# Changing a nanobody against a DUF2200 domain-containing protein

Target, a DUF2200 domain-containing protein: MNTTPKHDEQMAKLTFASVYPHYVTKIEKKGRTKDELHQVIEWLTGFDENKLQELINDKVTFKTFFEKATLNSNAHLIKGVICGYRIEDIQTPLTQQVRYLDKVVDELAKGKKMEKILRSE

Starting nanobody, numbered sequentially rather than by an antibody scheme: QGQLVESGGGLVQPGGSLRLSCADAGDGFEFYAMAWYRQAPGKERELVARIDQHGIADYADFVKGRFTISRDNAKSTLYLQMNSLKPEDTAMYYCARIENLFDNSDRDYWGQGTRVTVSA

Structure prediction before any mutation:
Amino acid sequence: MNTTPKHDEQMAKLTFASVYPHYVTKIEKKGRTKDELHQVIEWLTGFDENKLQELINDKVTFKTFFEKATLNSNAHLIKGVICGYRIEDIQTPLTQQVRYLDKVVDELAKGKKMEKILRSE
Amino acid sequence: QGQLVESGGGLVQPGGSLRLSCADAGDGFEFYAMAWYRQAPGKERELVARIDQHGIADYADFVKGRFTISRDNAKSTLYLQMNSLKPEDTAMYYCARIENLFDNSDRDYWGQGTRVTVSA
Repeated sequence: MNTTPKHDEQMAKLTFASVYPHYVTKIEKKGRTKDELHQVIEWLTGFDENKLQELINDKVTFKTFFEKATLNSNAHLIKGVICGYRIEDIQTPLTQQVRYLDKVVDELAKGKKMEKILRSE
Repeated sequence: QGQLVESGGGLVQPGGSLRLSCADAGDGFEFYAMAWYRQAPGKERELVARIDQHGIADYADFVKGRFTISRDNAKSTLYLQMNSLKPEDTAMYYCARIENLFDNSDRDYWGQGTRVTVSA
């Protein structure tokens, strides 16, 4: 099942700040730390800690969040299924970028080693 | 973790409506994508609808606007509103956490299902 432009429209309305606490709770329940979560997000997006906090405080949408990001050049190595979507098959750019984030957060929560999450060439 | 429990199935005439519910007693309902699957006798389970943790939904092509999936994270409950039911919708309906399906969880995680029968 492929995503549609409507999926990108829906994703564009979500704010990163509305999702971030759920990511924190998800990984902390599995014994991972907020520092590890930030390391993963910063790897994916190119943000530093101060920028990430600014984007949370400003309640930016996912559209703005990924517009300001410098997506890691290895993000395309993030493959597989998340939320019922096969990431490599996603045709809508914003949805794919959000699913990259969802996937690496899920991998952190499932105990995957950091060096495996932070894809290298 | 708790079991997923489906309810709301029944016998209905063509064109009728049913609302299915799925209570998730497990921890962390709000963190996962959820789905409704169905299985008719002699057929494989097939995806009916899915809804991610952000509330974004997708439907199988055969739904054609007749069903609506929704979730209430405060009640840890998944819903499927089924309208304009057809005989070919007759099946056992199951809810699932999508990620557990990919982790090869045992069959008990599917729950027992709820039967929908659409006949004149």

Every structure here is predicted, and every statement about binding is inferred from those models rather than measured.

1. Gln53Asn shortens a side chain in the binder's CDR2, and predicted affinity falls. Gln53 only grazes the target's Cys83 and Asp102, yet with the same amide one methylene closer to the backbone, the nanobody can no longer be placed reliably on the target. Such light contacts do not explain the loss. The starting design remains the baseline.

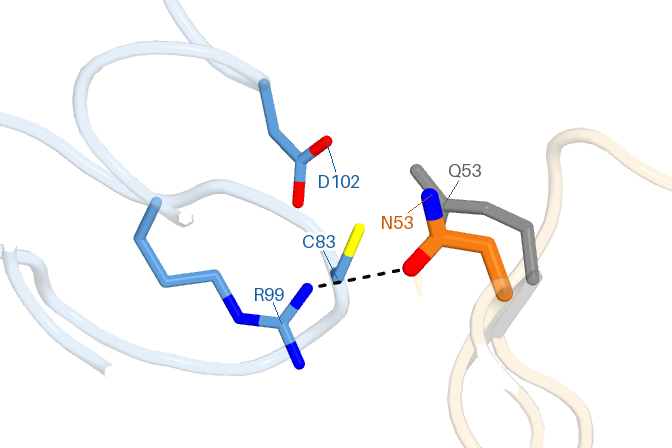
Gln53Asn, with the old side chain in gray, the new one in orange, and the target's Cys83, Arg99 and Asp102 in blue. The close-ups each come from a single predicted structure, whose polar contacts are dashed; the text follows the consensus of the predictions, so the two can differ.

2. Ile56Arg in CDR2 and Asp103Asn in CDR3 are together predicted to destabilize the complex greatly. Ile56 rests against the target's Gln10 and Met11, while the binder's Asp103 has no lasting partner. After the changes, no dependable binding mode emerges. A long, charged arginine may suit that helical surface less well than a compact hydrophobic group, but this round cannot separate the two changes. Neither is kept.

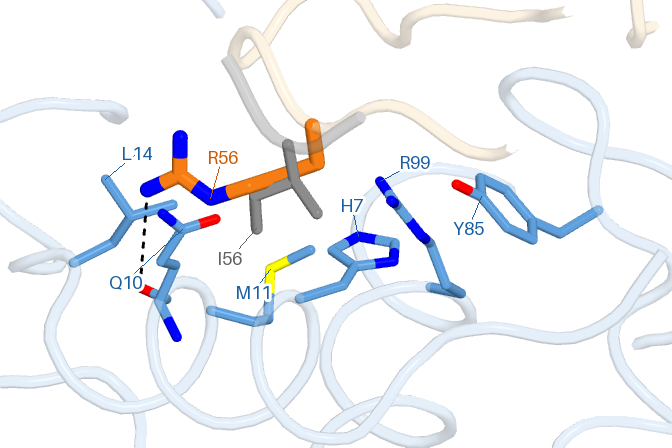
Ile56Arg among the target's His7, Gln10, Met11, Leu14, Tyr85 and Arg99.

3. With His54Arg in CDR2, predicted affinity falls sharply. Histidine does two jobs here, lying against the target's Leu14 and Val19 and hydrogen bonding to its Asp102. Arginine could in principle pair with that aspartate, but the variant's position on the target is uncertain. The site probably prefers a compact ring to a long cation, and His54 stays.

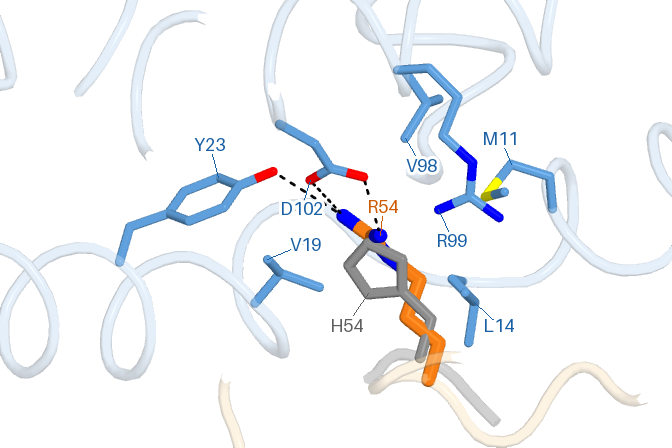
His54Arg with nearby target residues, including Leu14, Val19, Tyr23, Arg99 and Asp102.

4. Ala57Asp in CDR2 leaves predicted affinity about level. Alanine brushes the target's His7, whereas aspartate hydrogen bonds to it through the binder's backbone, and the neighboring Ile56 also settles against His7. Meanwhile, the binder's Glu99 comes close to the target's Asp106, and repulsion between these acids may cancel the gains. The baseline is unchanged.

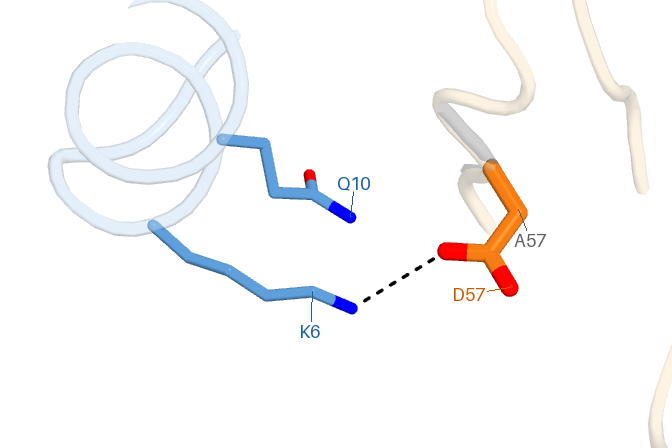
Ala57Asp beside the target's Lys6 and Gln10.

5. Phe102Ser and Asp108Thr come together in CDR3, and predicted affinity rises markedly. Phe102 lies against the target's Val81, while the serine only skims its Lys110; position 108 has no persistent contact before or after. Elsewhere, the binder's Ile56 gains contact with the target's His7, and the backbones of its Ala57 and Asn100 hydrogen bond to the target's Gln10 and Lys110, respectively. The binder's Arg50 leaves the target's Met1. Removing the bulky ring may let the loops seat better, although neither change is tested alone here. Both enter the baseline.

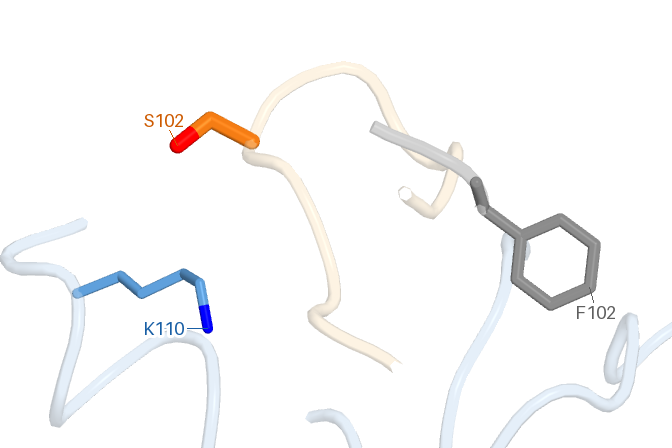
Phe102Ser near the target's Lys110, with the old binder laid onto the new pose.

6. Asp52Gly in CDR2 is predicted to destabilize the complex. Aspartate touches the target's Cys83 and Arg99 and forms a salt bridge with the arginine; glycine, having no side chain, keeps none of this. The binder's Gln53 picks up contact with Cys83 and a hydrogen bond to the target's Asp102, but the backbone bond from Ala57 to the target's Gln10 disappears. The lost charge pair is the likeliest cost, and Asp52 is retained.

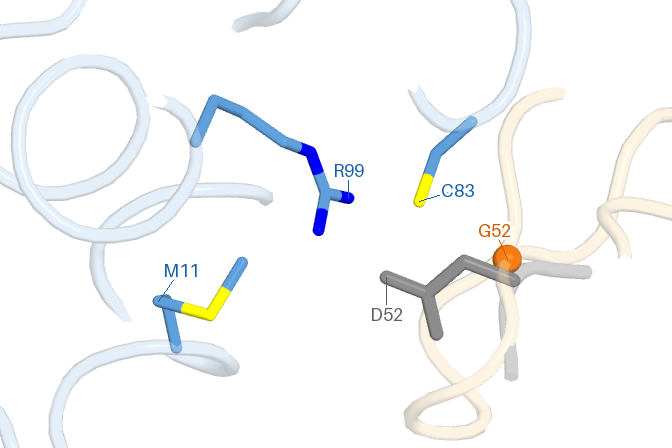
Asp52Gly with the target's Met11, Cys83 and Arg99.

7. Ala57Thr in CDR2 is predicted to stabilize the complex. Threonine preserves the backbone hydrogen bond to the target's Gln10 and adds one from its hydroxyl. The binder's Asp52 packs less closely against the target's Arg99 but keeps the salt bridge. A small polar side chain that can reach the glutamine plausibly accounts for the gain, and Thr57 joins the baseline.

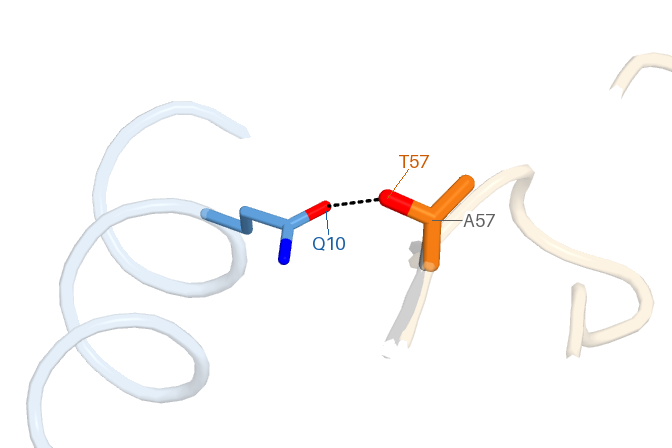
Ala57Thr next to the target's Gln10.

8. This round pairs Phe31Val in CDR1 with Asn100Asp in CDR3, and predicted affinity falls. Phe31 spans Thr25, Lys26 and Lys29 on a target helix, whereas valine reaches only Lys26. Asp100 keeps the asparagine's contact with the target's Ile82 and loses its backbone bond to Lys110, while adding contact with Val81 and hydrogen bonds to the backbone of Cys83 and Gly84. The loss of aromatic packing may outweigh those additions. Both changes are dropped.

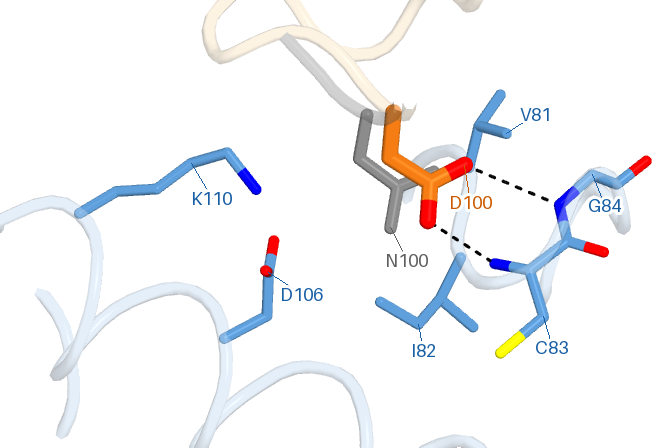
Asn100Asp with the target's Val81, Ile82, Cys83, Gly84, Asp106 and Lys110.

9. Glu30Pro in CDR1, Ile56Thr in CDR2 and Asn104Asp in CDR3 bring a steep fall in predicted affinity. Proline removes a salt bridge to the target's Lys29. Threonine holds on to the target's Gln10 but not His7 or Met11. Asp104 trades contact with the target's Gly80 and a hydrogen bond to Lys103 for a salt bridge with Arg86. The binder's Asn100 and Asp103 gain bonds to the backbone of the target's Val81, but Asp103 also nears its like-charged Glu107. In addition, the binder's Phe31 slips off Lys29, and Thr57 loses its side-chain bond to Gln10. No single change can be blamed, and the baseline stands.

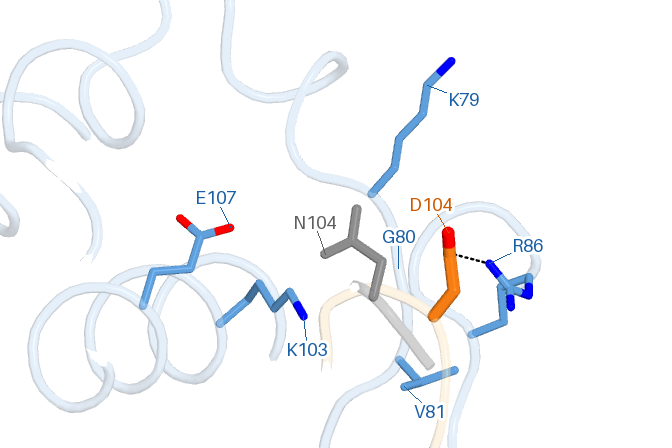
Asn104Asp among the target's Lys79, Gly80, Val81, Arg86, Lys103 and Glu107.

10. With Phe31Met alone in CDR1, predicted affinity falls. Methionine still covers the target's Thr25 and Lys26 but misses Lys29, and the binder's Asn104 loses its hydrogen bond to the target's Lys103. Lysines have long hydrocarbon stems, which a broad, rigid ring probably covers better than flexible methionine or the short valine of round 8. Phe31 stays.

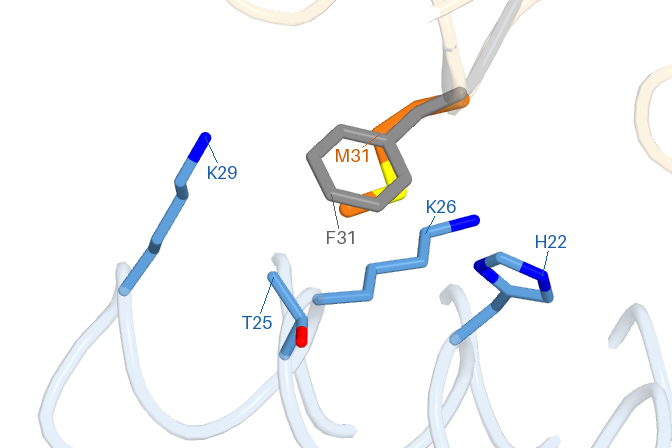
Phe31Met beside the target's His22, Thr25, Lys26 and Lys29.

11. Arg50Phe in CDR2 makes little difference to predicted affinity. Both side chains lean on the target's Tyr85, but phenylalanine exchanges a hydrogen bond to the backbone of Gly84 for contact with Met1. The binder's Asn100 and Asp103 gain hydrogen bonds to the target's Asp106 and Lys103, respectively, while its Asn104 lets go of the target's Gly80 and Lys103, and its Phe31 of Lys29. The trades appear to balance, and Arg50 remains.

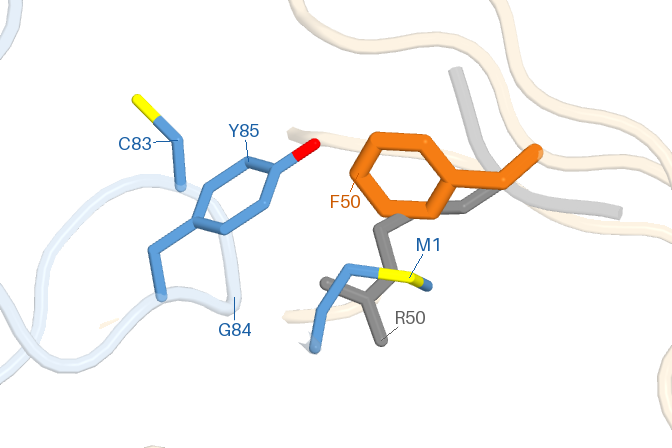
Arg50Phe with the target's Met1, Cys83, Gly84 and Tyr85.

12. Phe31Ile, Ile56Leu and Asn100Leu, one in each CDR, are predicted to destabilize the complex severely. In the baseline, these positions meet the target around Lys26, Gln10 and Ile82, respectively. The variant has no trustworthy docked arrangement, so its contacts cannot be read or the loss apportioned. All the new side chains are aliphatic, which suggests that hydrophobicity alone is not enough. None is carried forward.

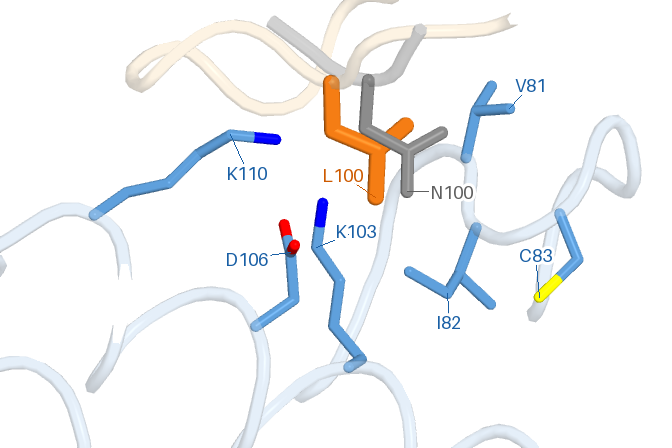
Asn100Leu with the target's Val81, Ile82, Cys83, Lys103, Asp106 and Lys110.

13. After Leu101Thr in CDR3, predicted affinity is essentially unchanged. Leucine and threonine each make only glancing contact with the target's Lys110. A side chain so little engaged can apparently become smaller and more polar at no real cost. The baseline keeps Leu101.

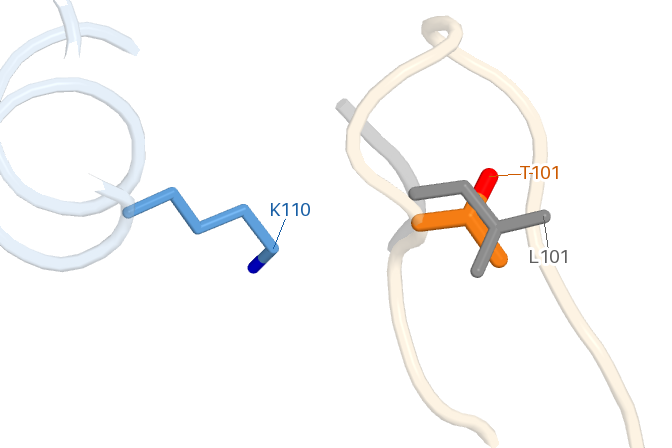
Leu101Thr near the target's Lys110.

14. Phe31Gln in CDR1, His54Gly in CDR2 and Asn100Asp in CDR3 are combined, and predicted affinity falls a long way. Gln31 scarcely reaches the target's Lys26 and misses Thr25 and Lys29. Where His54 fits against the target's Leu14, Val19, Tyr23 and Asp102, hydrogen bonding to the last, glycine merely grazes Leu14. Asp100 retains the asparagine's contacts and adds a bond to the backbone of the target's Cys83, but sits near its acidic Asp106. Stripping away both rings probably drives the loss, and the changes are discarded.

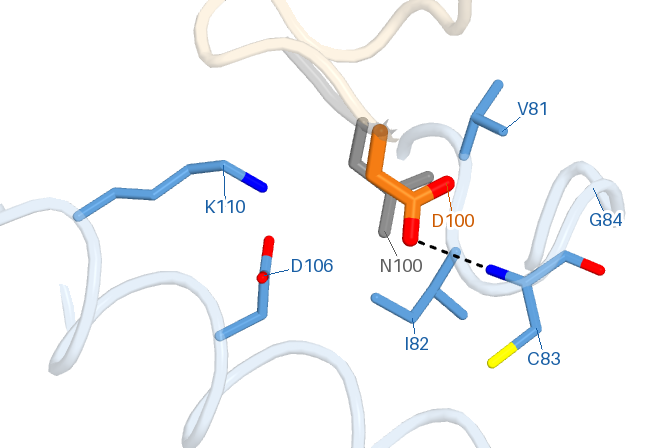
Asn100Asp alongside the target's Val81 to Gly84, Asp106 and Lys110.

15. Asp106Met in the binder's CDR3 holds predicted affinity roughly steady. Methionine keeps the aspartate's contact with the target's Val81 and extends to Gly84, and the binder's Asn100 now touches Val81 too. The added contacts bring no evident benefit, so the binder's Asp106 stays.

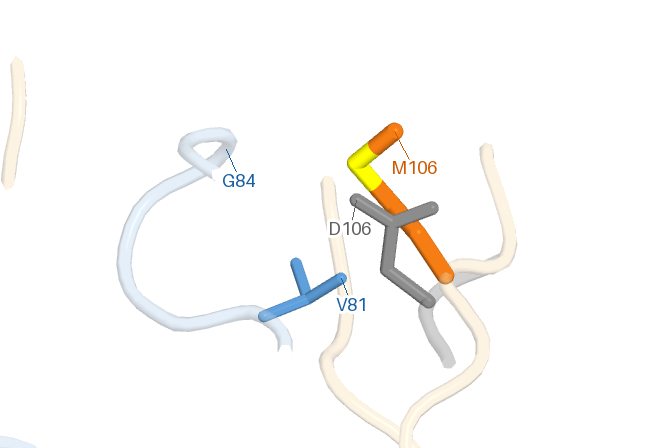
The binder's Asp106Met beside the target's Val81 and Gly84.

16. Gly28Asp in CDR1, Ile56Val in CDR2 and Asn100Asp in CDR3 are combined, and predicted affinity rises. Gly28 has no regular partner, but aspartate forms salt bridges with the target's Lys29 and Lys30. Valine keeps the isoleucine's contacts with the target's His7, Gln10 and Met11 and adds Leu14. Asp100 retains the links to the target's Ile82 and Lys110, gains Val81, and hydrogen bonds to the backbone of Cys83 and Gly84, despite lying near the target's Asp106. The backbone of the binder's Asn104 bonds to the target's Arg86, while Phe31 loses Lys29. Asn100Asp also appears in the setbacks of rounds 8 and 14, where Phe31 is replaced, so the credit here belongs to the combination. All three changes enter the baseline.

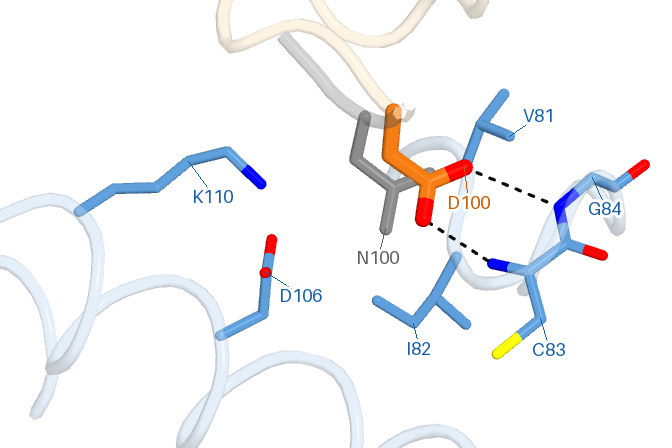
Asn100Asp among the target's Val81, Ile82, Cys83, Gly84, Asp106 and Lys110.

17. Val56Ile in CDR2, with Asp100Asn and Thr108Asp in CDR3, restores the starting residues at these positions and is predicted to destabilize the complex. Isoleucine loses the target's Leu14. Asn100 replaces the like-charge encounter with the target's Asp106 by a hydrogen bond and keeps Ile82 and Cys83, but gives up Val81, Gly84 and Lys110. Position 108 still has no steady partner. The binder's Phe31 regains the target's Lys29 and its Leu101 backbone bonds to Val81 and Lys103, while its Asn104 and Asp106 leave the target's Gly80 and Val81. Since Asp28 is still present, at least one of Val56, Asp100 and Thr108 appears to matter, and all are kept.

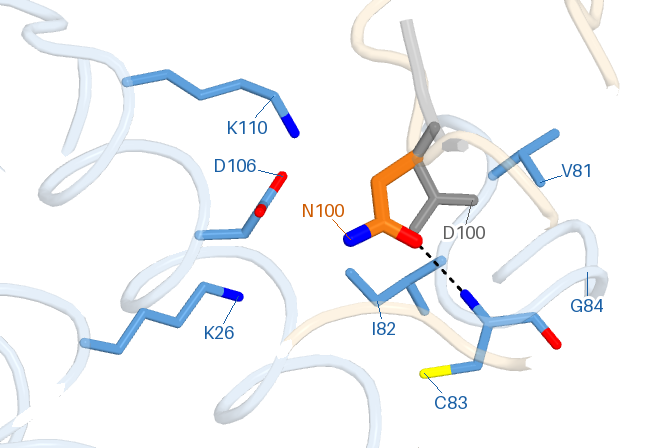
Asp100Asn with the target's Lys26, Val81 to Gly84, Asp106 and Lys110.

The best design overall comes from round 16. It carries Gly28Asp, Ile56Val, Ala57Thr, Asn100Asp, Phe102Ser and Asp108Thr, has a confidently modelled interface, and stands far above the start in predicted affinity.

Final nanobody: QGQLVESGGGLVQPGGSLRLSCADAGDDFEFYAMAWYRQAPGKERELVARIDQHGVTDYADFVKGRFTISRDNAKSTLYLQMNSLKPEDTAMYYCARIEDLSDNSDRTYWGQGTRVTVSA

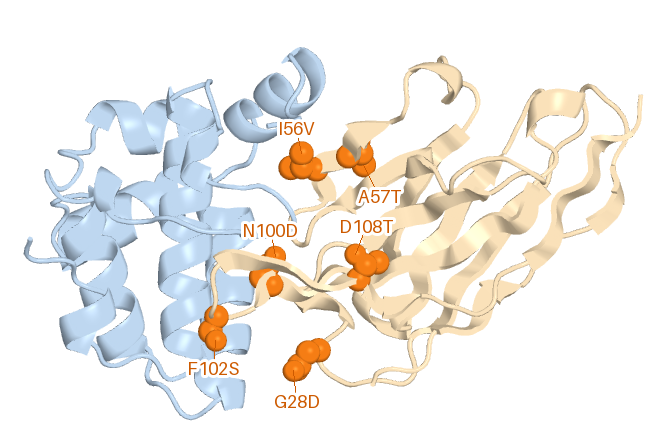
The whole final complex, with the target in pale blue, the binder in pale orange, and side chains that differ from the start as orange spheres.

Against this target, the predictions most clearly favor a CDR2 with an acid at 52 for the target's Arg99, histidine at 54 between its hydrophobic patch and Asp102, and threonine at 57 for its Gln10. In CDR1, they favor phenylalanine at 31 against the target's Thr25 and Lys26. Each of these preferences is supported by a change made alone. The binder's Ala33 and Asp58 also make contact but are untested.

On the weaker evidence of combined changes, the predictions favor an acid at 28 for the target's Lys29 and Lys30, a compact, beta-branched hydrophobic residue at 56, and aspartate at 100 to accept hydrogen bonds from the backbone of the target's Cys83 and Gly84. They also prefer a small serine at 102 together with threonine at 108.

Binder positions 50, 101 and 106 tolerate the replacements tried, without predicted gain. The models argue against shortening Gln53, removing the acid at 52 or replacing the rings at 31 and 54, and more tentatively against arginine, threonine or leucine at 56.